Scientist: The target is a DUF4031 domain-containing protein from Alphaproteobacteria. Which part of it does our 65-residue minibinder cover?

Target: MTVYVDDTRLRLGNMIMSHMWSESLDELLAMADRIGVQRKWIQGHPTLSHGKHRNVAWVHFDISLSKKEKALRYGAVLTDRYGPVEYTARLDANSDDPKRRRKGKKMLAAVEQARERRAKEAA

Starting binder: SFPNLSKETQKQFKKMLELAKKYKLSFVDEFINFLKSVDDLSDEEKIDLLKLYDEEEREEEAEEQ

Predicted complex (target, then binder):
């Protein structure tokens, strides 16, 4: 399973933060260990997240630019701005609720169309 | 242009963006929450919503320069 990072820029004081996630929790936690991010900062996990971080809708870490550079060196894959939306749509597409599966598959198709449109604009 | 998004949906999206800026929340996290809260968007609405999402993030990047 691949660990992903995006290029989102959440400014927190003098730091710029991005997101890190994976379809495999074990791979995500292993990468957090390797780059020096404490596991307790995981967001969106029903049992591993603490306090307000449990209210986040998807499982991920916020990471600094220096930690993102390390993650990329260890094999994380940089995504575009649609990466987090694609991930949550894929969770829906793989659920055991038929309505969620349909919703997820349609959102994945929309993401691919958005990527195609953006690629044409850049050309 | 967003021909397939209602003015109400665009207003809800802008309100979400304003709250994220006010409370220093991740725009991406709030957009994912927004997508979970809206049901039964058409394929055309999804495409326009992703276009609006992309435009708003580009505007934030420009403000940081």
């Amino acid at each position: 399973m691949t660990v992903y990072v995006d290029d989102t820029r959440l400014r927190l004081g003098n730091m710029i933060m991005s997101h890190m996630w994976s379809e495999s929790l074990d791979e995500l936690l292993a990468m957090a260990d390797r780059i020096g991010v404490q596991r307790k900062w995981i967001q969106g996990h029903p049992t591993l997240s603490h306090g307000k971080h449990r209210n986040v809708a998807w499982v991920h870490f916020d990471i600094s630019l220096s930690k993102k550079e390390k993650a990329l060196r260890y094999g994380a894959v940089l995504t575009d701005r649609y990466g987090p939306v694609e991930y949550t749509a894929r969770l829906d597409a793989n659920s055991d609720d038929p309505k969620r599966r349909r919703k997820g598959k349609k959102m994945l198709a929309a993401v691919e169309q958005a990527r195609e449109r953006r690629a044409k604009e850049a050309a | 242009s967003f021909p397939n998004l209602s003015k109400e949906t665009q207003k809800q999206f802008k309100k979400m963006l304003e709250l994220a800026k006010k409370y220093k929340l991740s725009f991406v996290d709030e957009f994912i929450n927004f997508l979970k809260s809206v049901d039964d968007l058409s394929d055309e609405e999804k495409i326009d919503l992703l276009k609006l999402y992309d435009e708003e993030e580009r505007e934030e990047e420009a403000e940081e320069q």

Colleague: A site made of helices, strands and loops, with nonpolar side chains alongside arginines and lysines. All structures and outcomes here come from computation rather than experiment. Each variant is compared with the working design, the best so far, and replaces it only if it ranks higher.

Scientist: What does Arg58Glu do, in the binder's third helix?

Colleague: Predicted binding is about the same, so the starting design stays. Arginine pairs with target Glu121 but sits near the positive Arg81 and Arg118. Glutamate pairs with Arg118 instead, while binder Asp54 and Glu57 lose salt bridges, so gains and losses may cancel.

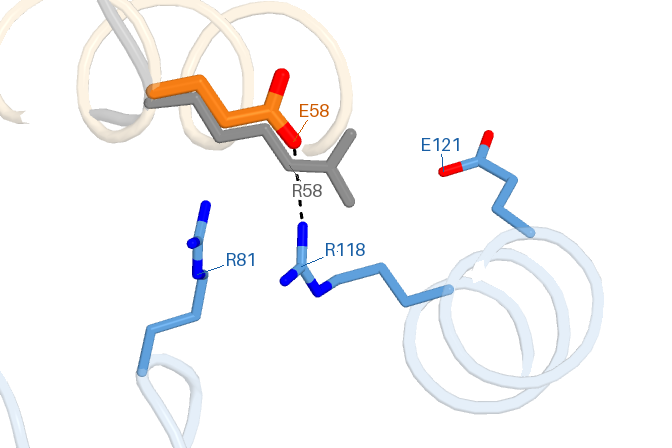
Arg58Glu, with the old side chain gray, the new one orange, and target Arg81, Arg118 and Glu121 blue. Throughout, dashed lines are the polar contacts of just the one model drawn; only those that persist from model to model count as bonds in the text.

Scientist: And Ile32Trp, in the second helix?

Colleague: It is predicted to impair binding severely. Isoleucine nestles against target Trp58, Pro84 and Thr88, whereas the tryptophan variant cannot be placed reliably. The space probably cannot hold so large a ring system.

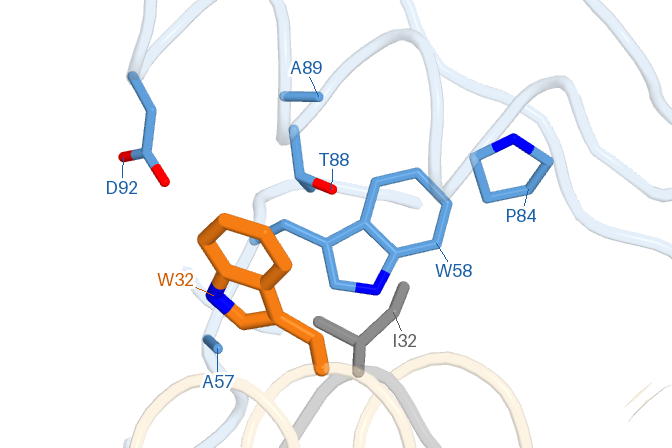
Ile32Trp beside target Trp58, Pro84 and Thr88.

Scientist: How does Asp54Ala fare, in the third helix?

Colleague: It comes out far behind in the prediction. Aspartate forms salt bridges with target Arg81 and Arg118. Alanine has no charge to offer them, which may be why the binder's position becomes uncertain.

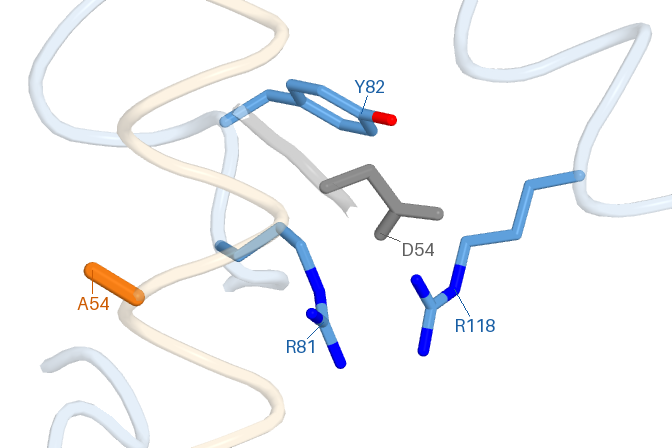
Asp54Ala laid onto the working design's pose, with target Arg81, Tyr82 and Arg118.

Scientist: What about its neighbour, with Tyr53Asn?

Colleague: The modelled interaction gets weaker. Tyrosine lies against target Arg81 and Tyr82 and hydrogen-bonds to the Arg81 backbone. The variant yields no dependable structure, but asparagine is presumably too short to do either job as well.

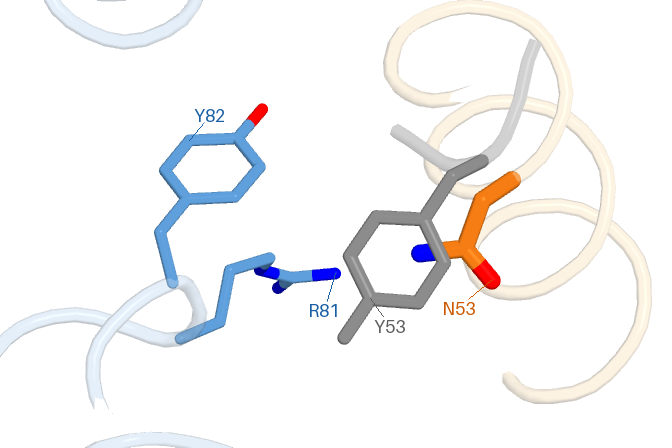
Tyr53Asn near target Arg81 and Tyr82.

Scientist: Back in the second helix, what happens with Asp29Leu?

Colleague: Predicted binding falls sharply. Aspartate hydrogen-bonds to target Trp58, which a leucine side chain cannot do. That loss is a likely cause, though the new complex is too uncertain to inspect.

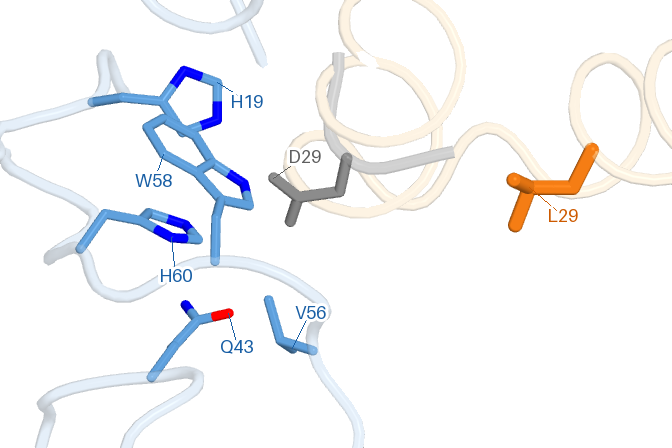
Asp29Leu overlaid on the working design's pose, with target His19, Trp58 and His60.

Scientist: And Ile32Phe?

Colleague: This comes out far behind in the prediction, with no trustworthy binding arrangement. Both aromatic replacements fare badly, suggesting that the space by target Trp58, Pro84 and Thr88 suits a compact, branched side chain.

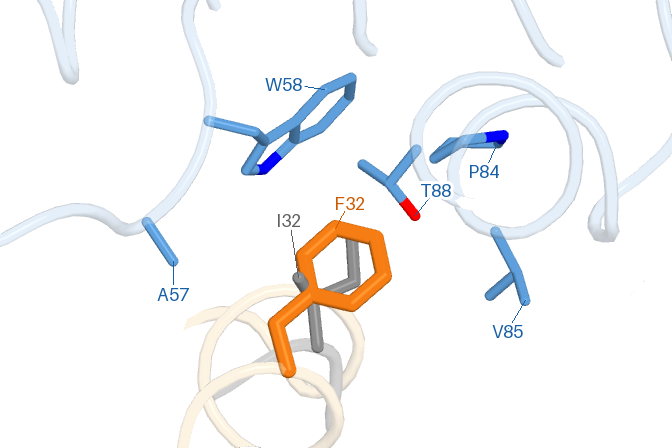
Ile32Phe among target Trp58, Pro84, Val85 and Thr88.

Scientist: What does Glu60Met do, late in the third helix?

Colleague: It is predicted to improve binding and enters the working design. Neither residue keeps a steady contact with the target, so there is no direct explanation. Elsewhere, binder Ile47, Leu50 and Glu61 gain contacts with target Ala110, Tyr82 and Arg9 respectively, while binder Glu64 loses its salt bridge to Arg9.

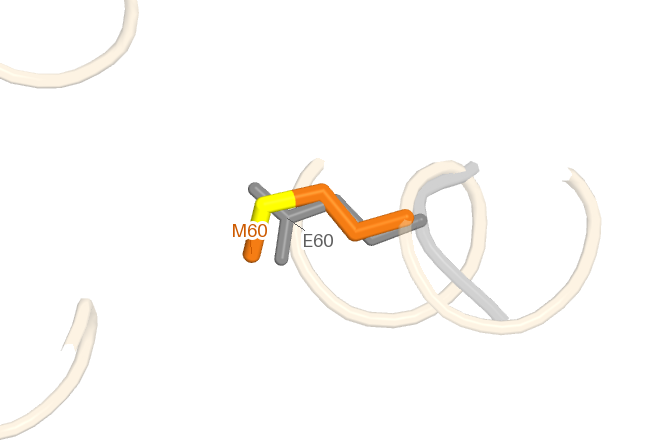
Glu60Met, with no target residue close enough to draw.

Scientist: How about Ser26Asp, in the loop before the second helix?

Colleague: The modelled interaction gets much stronger, and the mutation is kept alongside Met60. Serine only grazes target Leu10 and His19 in the working design. Aspartate rests against Leu10 and hydrogen-bonds to His19. A carboxylate is a good hydrogen-bond acceptor, which seems to outweigh the nearby negative charge of target Asp62.

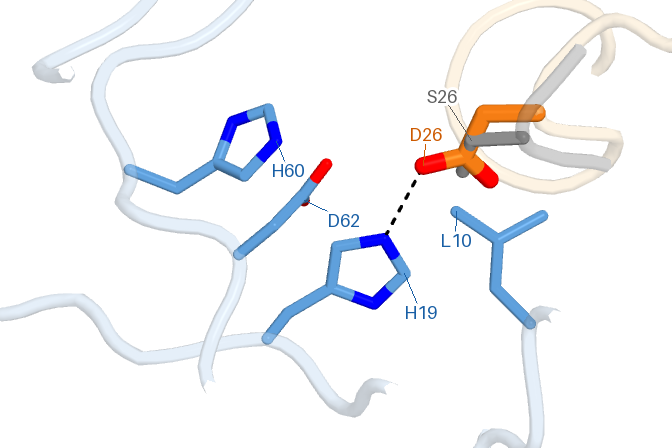
Ser26Asp with target Leu10, His19, His60 and Asp62.

Scientist: What follows from Leu35Met, in the second helix?

Colleague: It is predicted to impair binding greatly. Leucine touches target Val85 and Met107, and its backbone hydrogen-bonds to Lys103. Methionine retains only the Met107 contact. Both side chains are nonpolar, so leucine's branched shape probably matters.

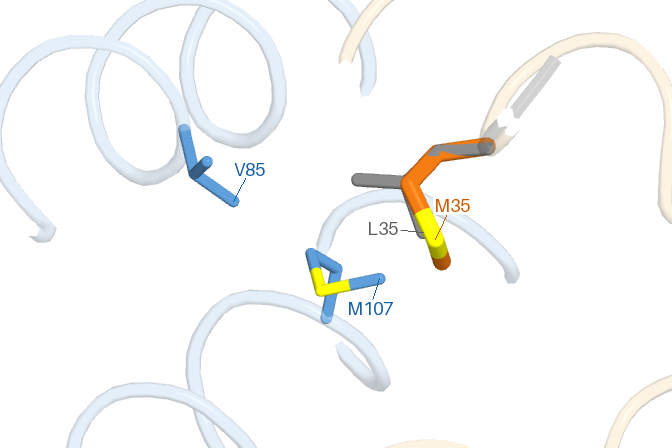
Leu35Met next to target Val85 and Met107.

Scientist: And reversing the charge next door, with Lys36Glu?

Colleague: That variant comes out behind in the prediction. Lysine leans on target Ala57 and hydrogen-bonds to its backbone. Glutamate gives this up for a salt bridge with target Arg100, close to the negative Asp92. The new pairing apparently does not repay those costs.

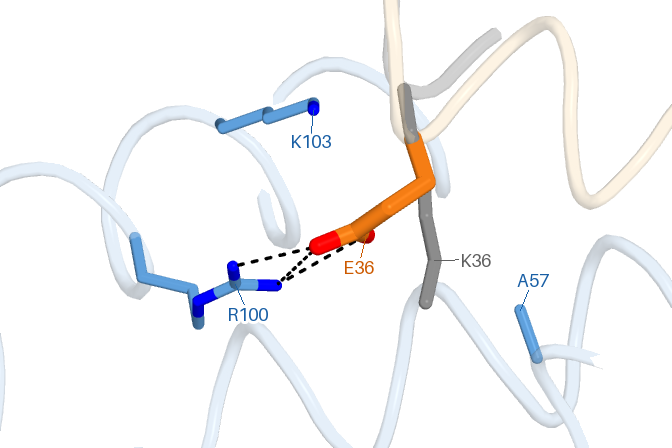
Lys36Glu with target Ala57, Arg100 and Lys103.

Scientist: What is the result for Tyr53Glu?

Colleague: The modelled interaction gets much weaker. Tyrosine meets target Tyr82 and the Arg81 backbone, while glutamate leaves the binder without a clear placement. Taken with asparagine, this suggests that a polar group cannot replace the ring and its hydroxyl.

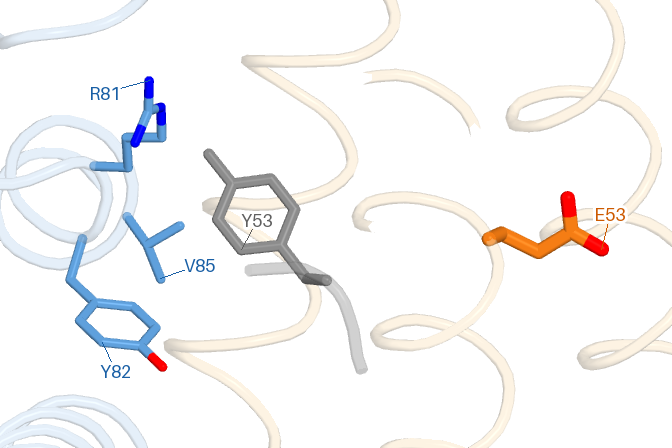
Tyr53Glu laid onto the working design's pose, near target Arg81, Tyr82 and Val85.

Scientist: How does Lys46Arg compare, early in the third helix?

Colleague: It comes out level in the prediction, so lysine stays. Both residues lie along target Lys106 and Met107, though arginine loses Ala110. With other contacts both gained and lost, either long, positive side chain seems to serve.

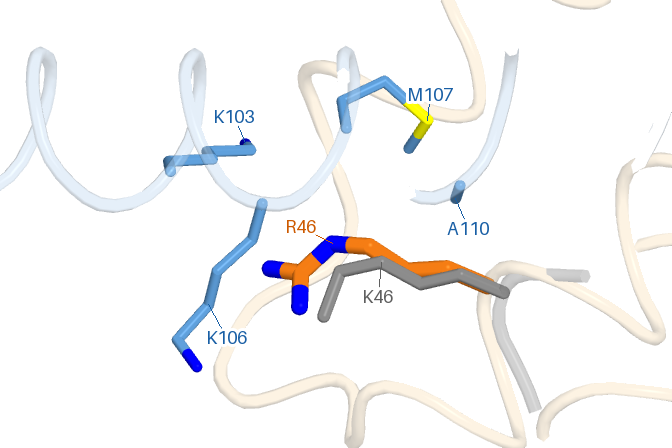
Lys46Arg alongside target Lys103, Lys106, Met107 and Ala110.

Scientist: And Glu61Val, near the binder's tail?

Colleague: Binding is predicted to suffer badly. Glutamate forms a salt bridge with target Arg81, touches Arg9 and hydrogen-bonds to the Arg9 backbone. Valine's side chain can make neither polar interaction, a plausible reason why no reliable complex emerges.

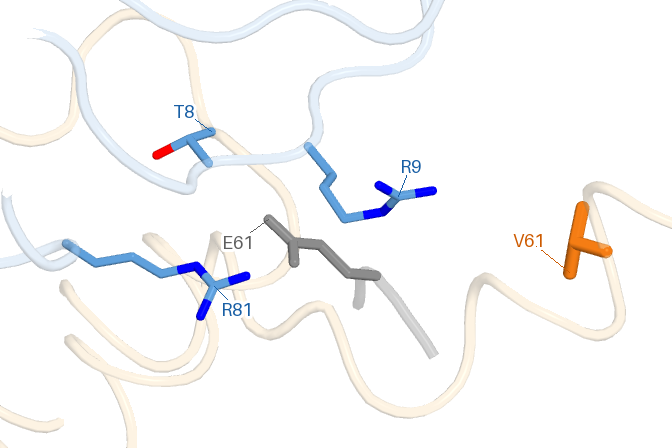
Glu61Val superimposed on the working design's pose, with target Thr8, Arg9 and Arg81.

Scientist: What about Ile47Tyr, also in the third helix?

Colleague: The modelled interaction is essentially unchanged, and isoleucine remains. Tyrosine preserves the contacts with target Gln113 and Arg117 but not Ala110. This position appears to have more room for a ring than binder position 32.

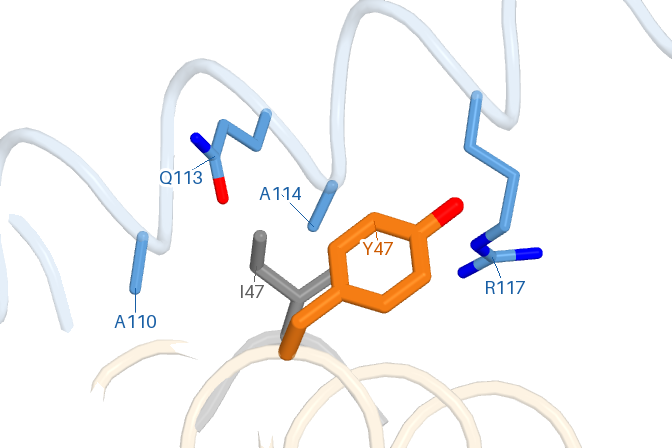
Ile47Tyr facing target Ala110, Gln113, Ala114 and Arg117.

Scientist: What happens with Glu57Val, further along that helix?

Colleague: It comes out ahead in the prediction and joins the working design. Glutamate hydrogen-bonds to target Thr8 and pairs with Arg81, whereas valine only brushes these residues and Leu10, so its own contacts do not explain the gain. Shifts elsewhere may contribute: binder Asp26 trades packing against target Leu10 for Leu12 and His19, and the backbone of binder Val38 gains a hydrogen bond to target Lys103.

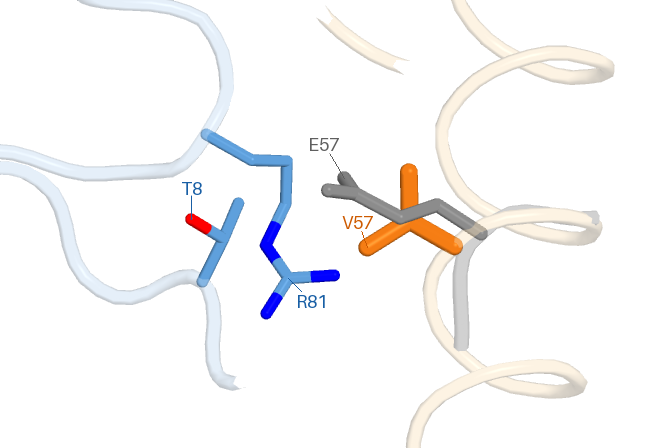
Glu57Val beside target Thr8 and Arg81.

Scientist: And Asp29Tyr, in the second helix?

Colleague: It is predicted to impair binding heavily, leaving the binder's placement in doubt. As with leucine, a larger, uncharged residue replaces the aspartate that hydrogen-bonds to target Trp58. Size, charge or both may be responsible.

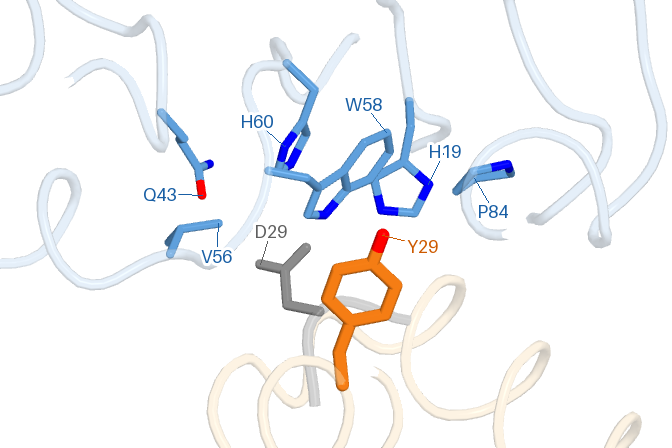
Asp29Tyr overlaid on the working design's pose, with target His19, Val56, Trp58 and His60.

Scientist: Which design ranks highest overall?

Colleague: The one carrying Ser26Asp/Glu57Val/Glu60Met. It comes out far ahead of the start in the prediction, with a confidently modelled interface in which binder Met60 now touches target Leu10.

Its sequence: SFPNLSKETQKQFKKMLELAKKYKLDFVDEFINFLKSVDDLSDEEKIDLLKLYDEEVREMEAEEQ

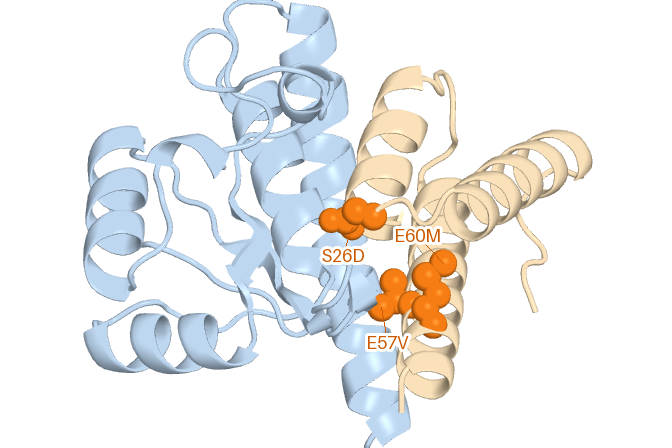
The whole final complex, with the target pale blue, the binder pale orange and the side chains changed by Ser26Asp/Glu57Val/Glu60Met as orange spheres.

Scientist: So what does this target want from a binder?

Colleague: The predictions favor branched nonpolar side chains at binder positions 32 and 35, against target Trp58, Pro84, Val85 and Met107, and a tyrosine at 53, beside target Arg81 and Tyr82. Binder Val28, Phe31 and Leu50 add packing, though no variant tests them. Around these, the favored binder residues are polar and have specific target partners: Asp26 for His19, Asp29 for Trp58, Lys36 for the Ala57 backbone, Asp54 for Arg81 and Arg118, and Glu61 for Arg9 and Arg81.

The predictions argue against aromatic rings at binder position 32, methionine at 35, glutamate at 36, smaller polar residues at 53, and removing the acids at 29, 54 or 61. Positions 46, 47 and 58 tolerate the replacements tried. Despite the target's many arginines, negative charge is not favored everywhere: valine at 57 and methionine at 60 both rank above glutamate.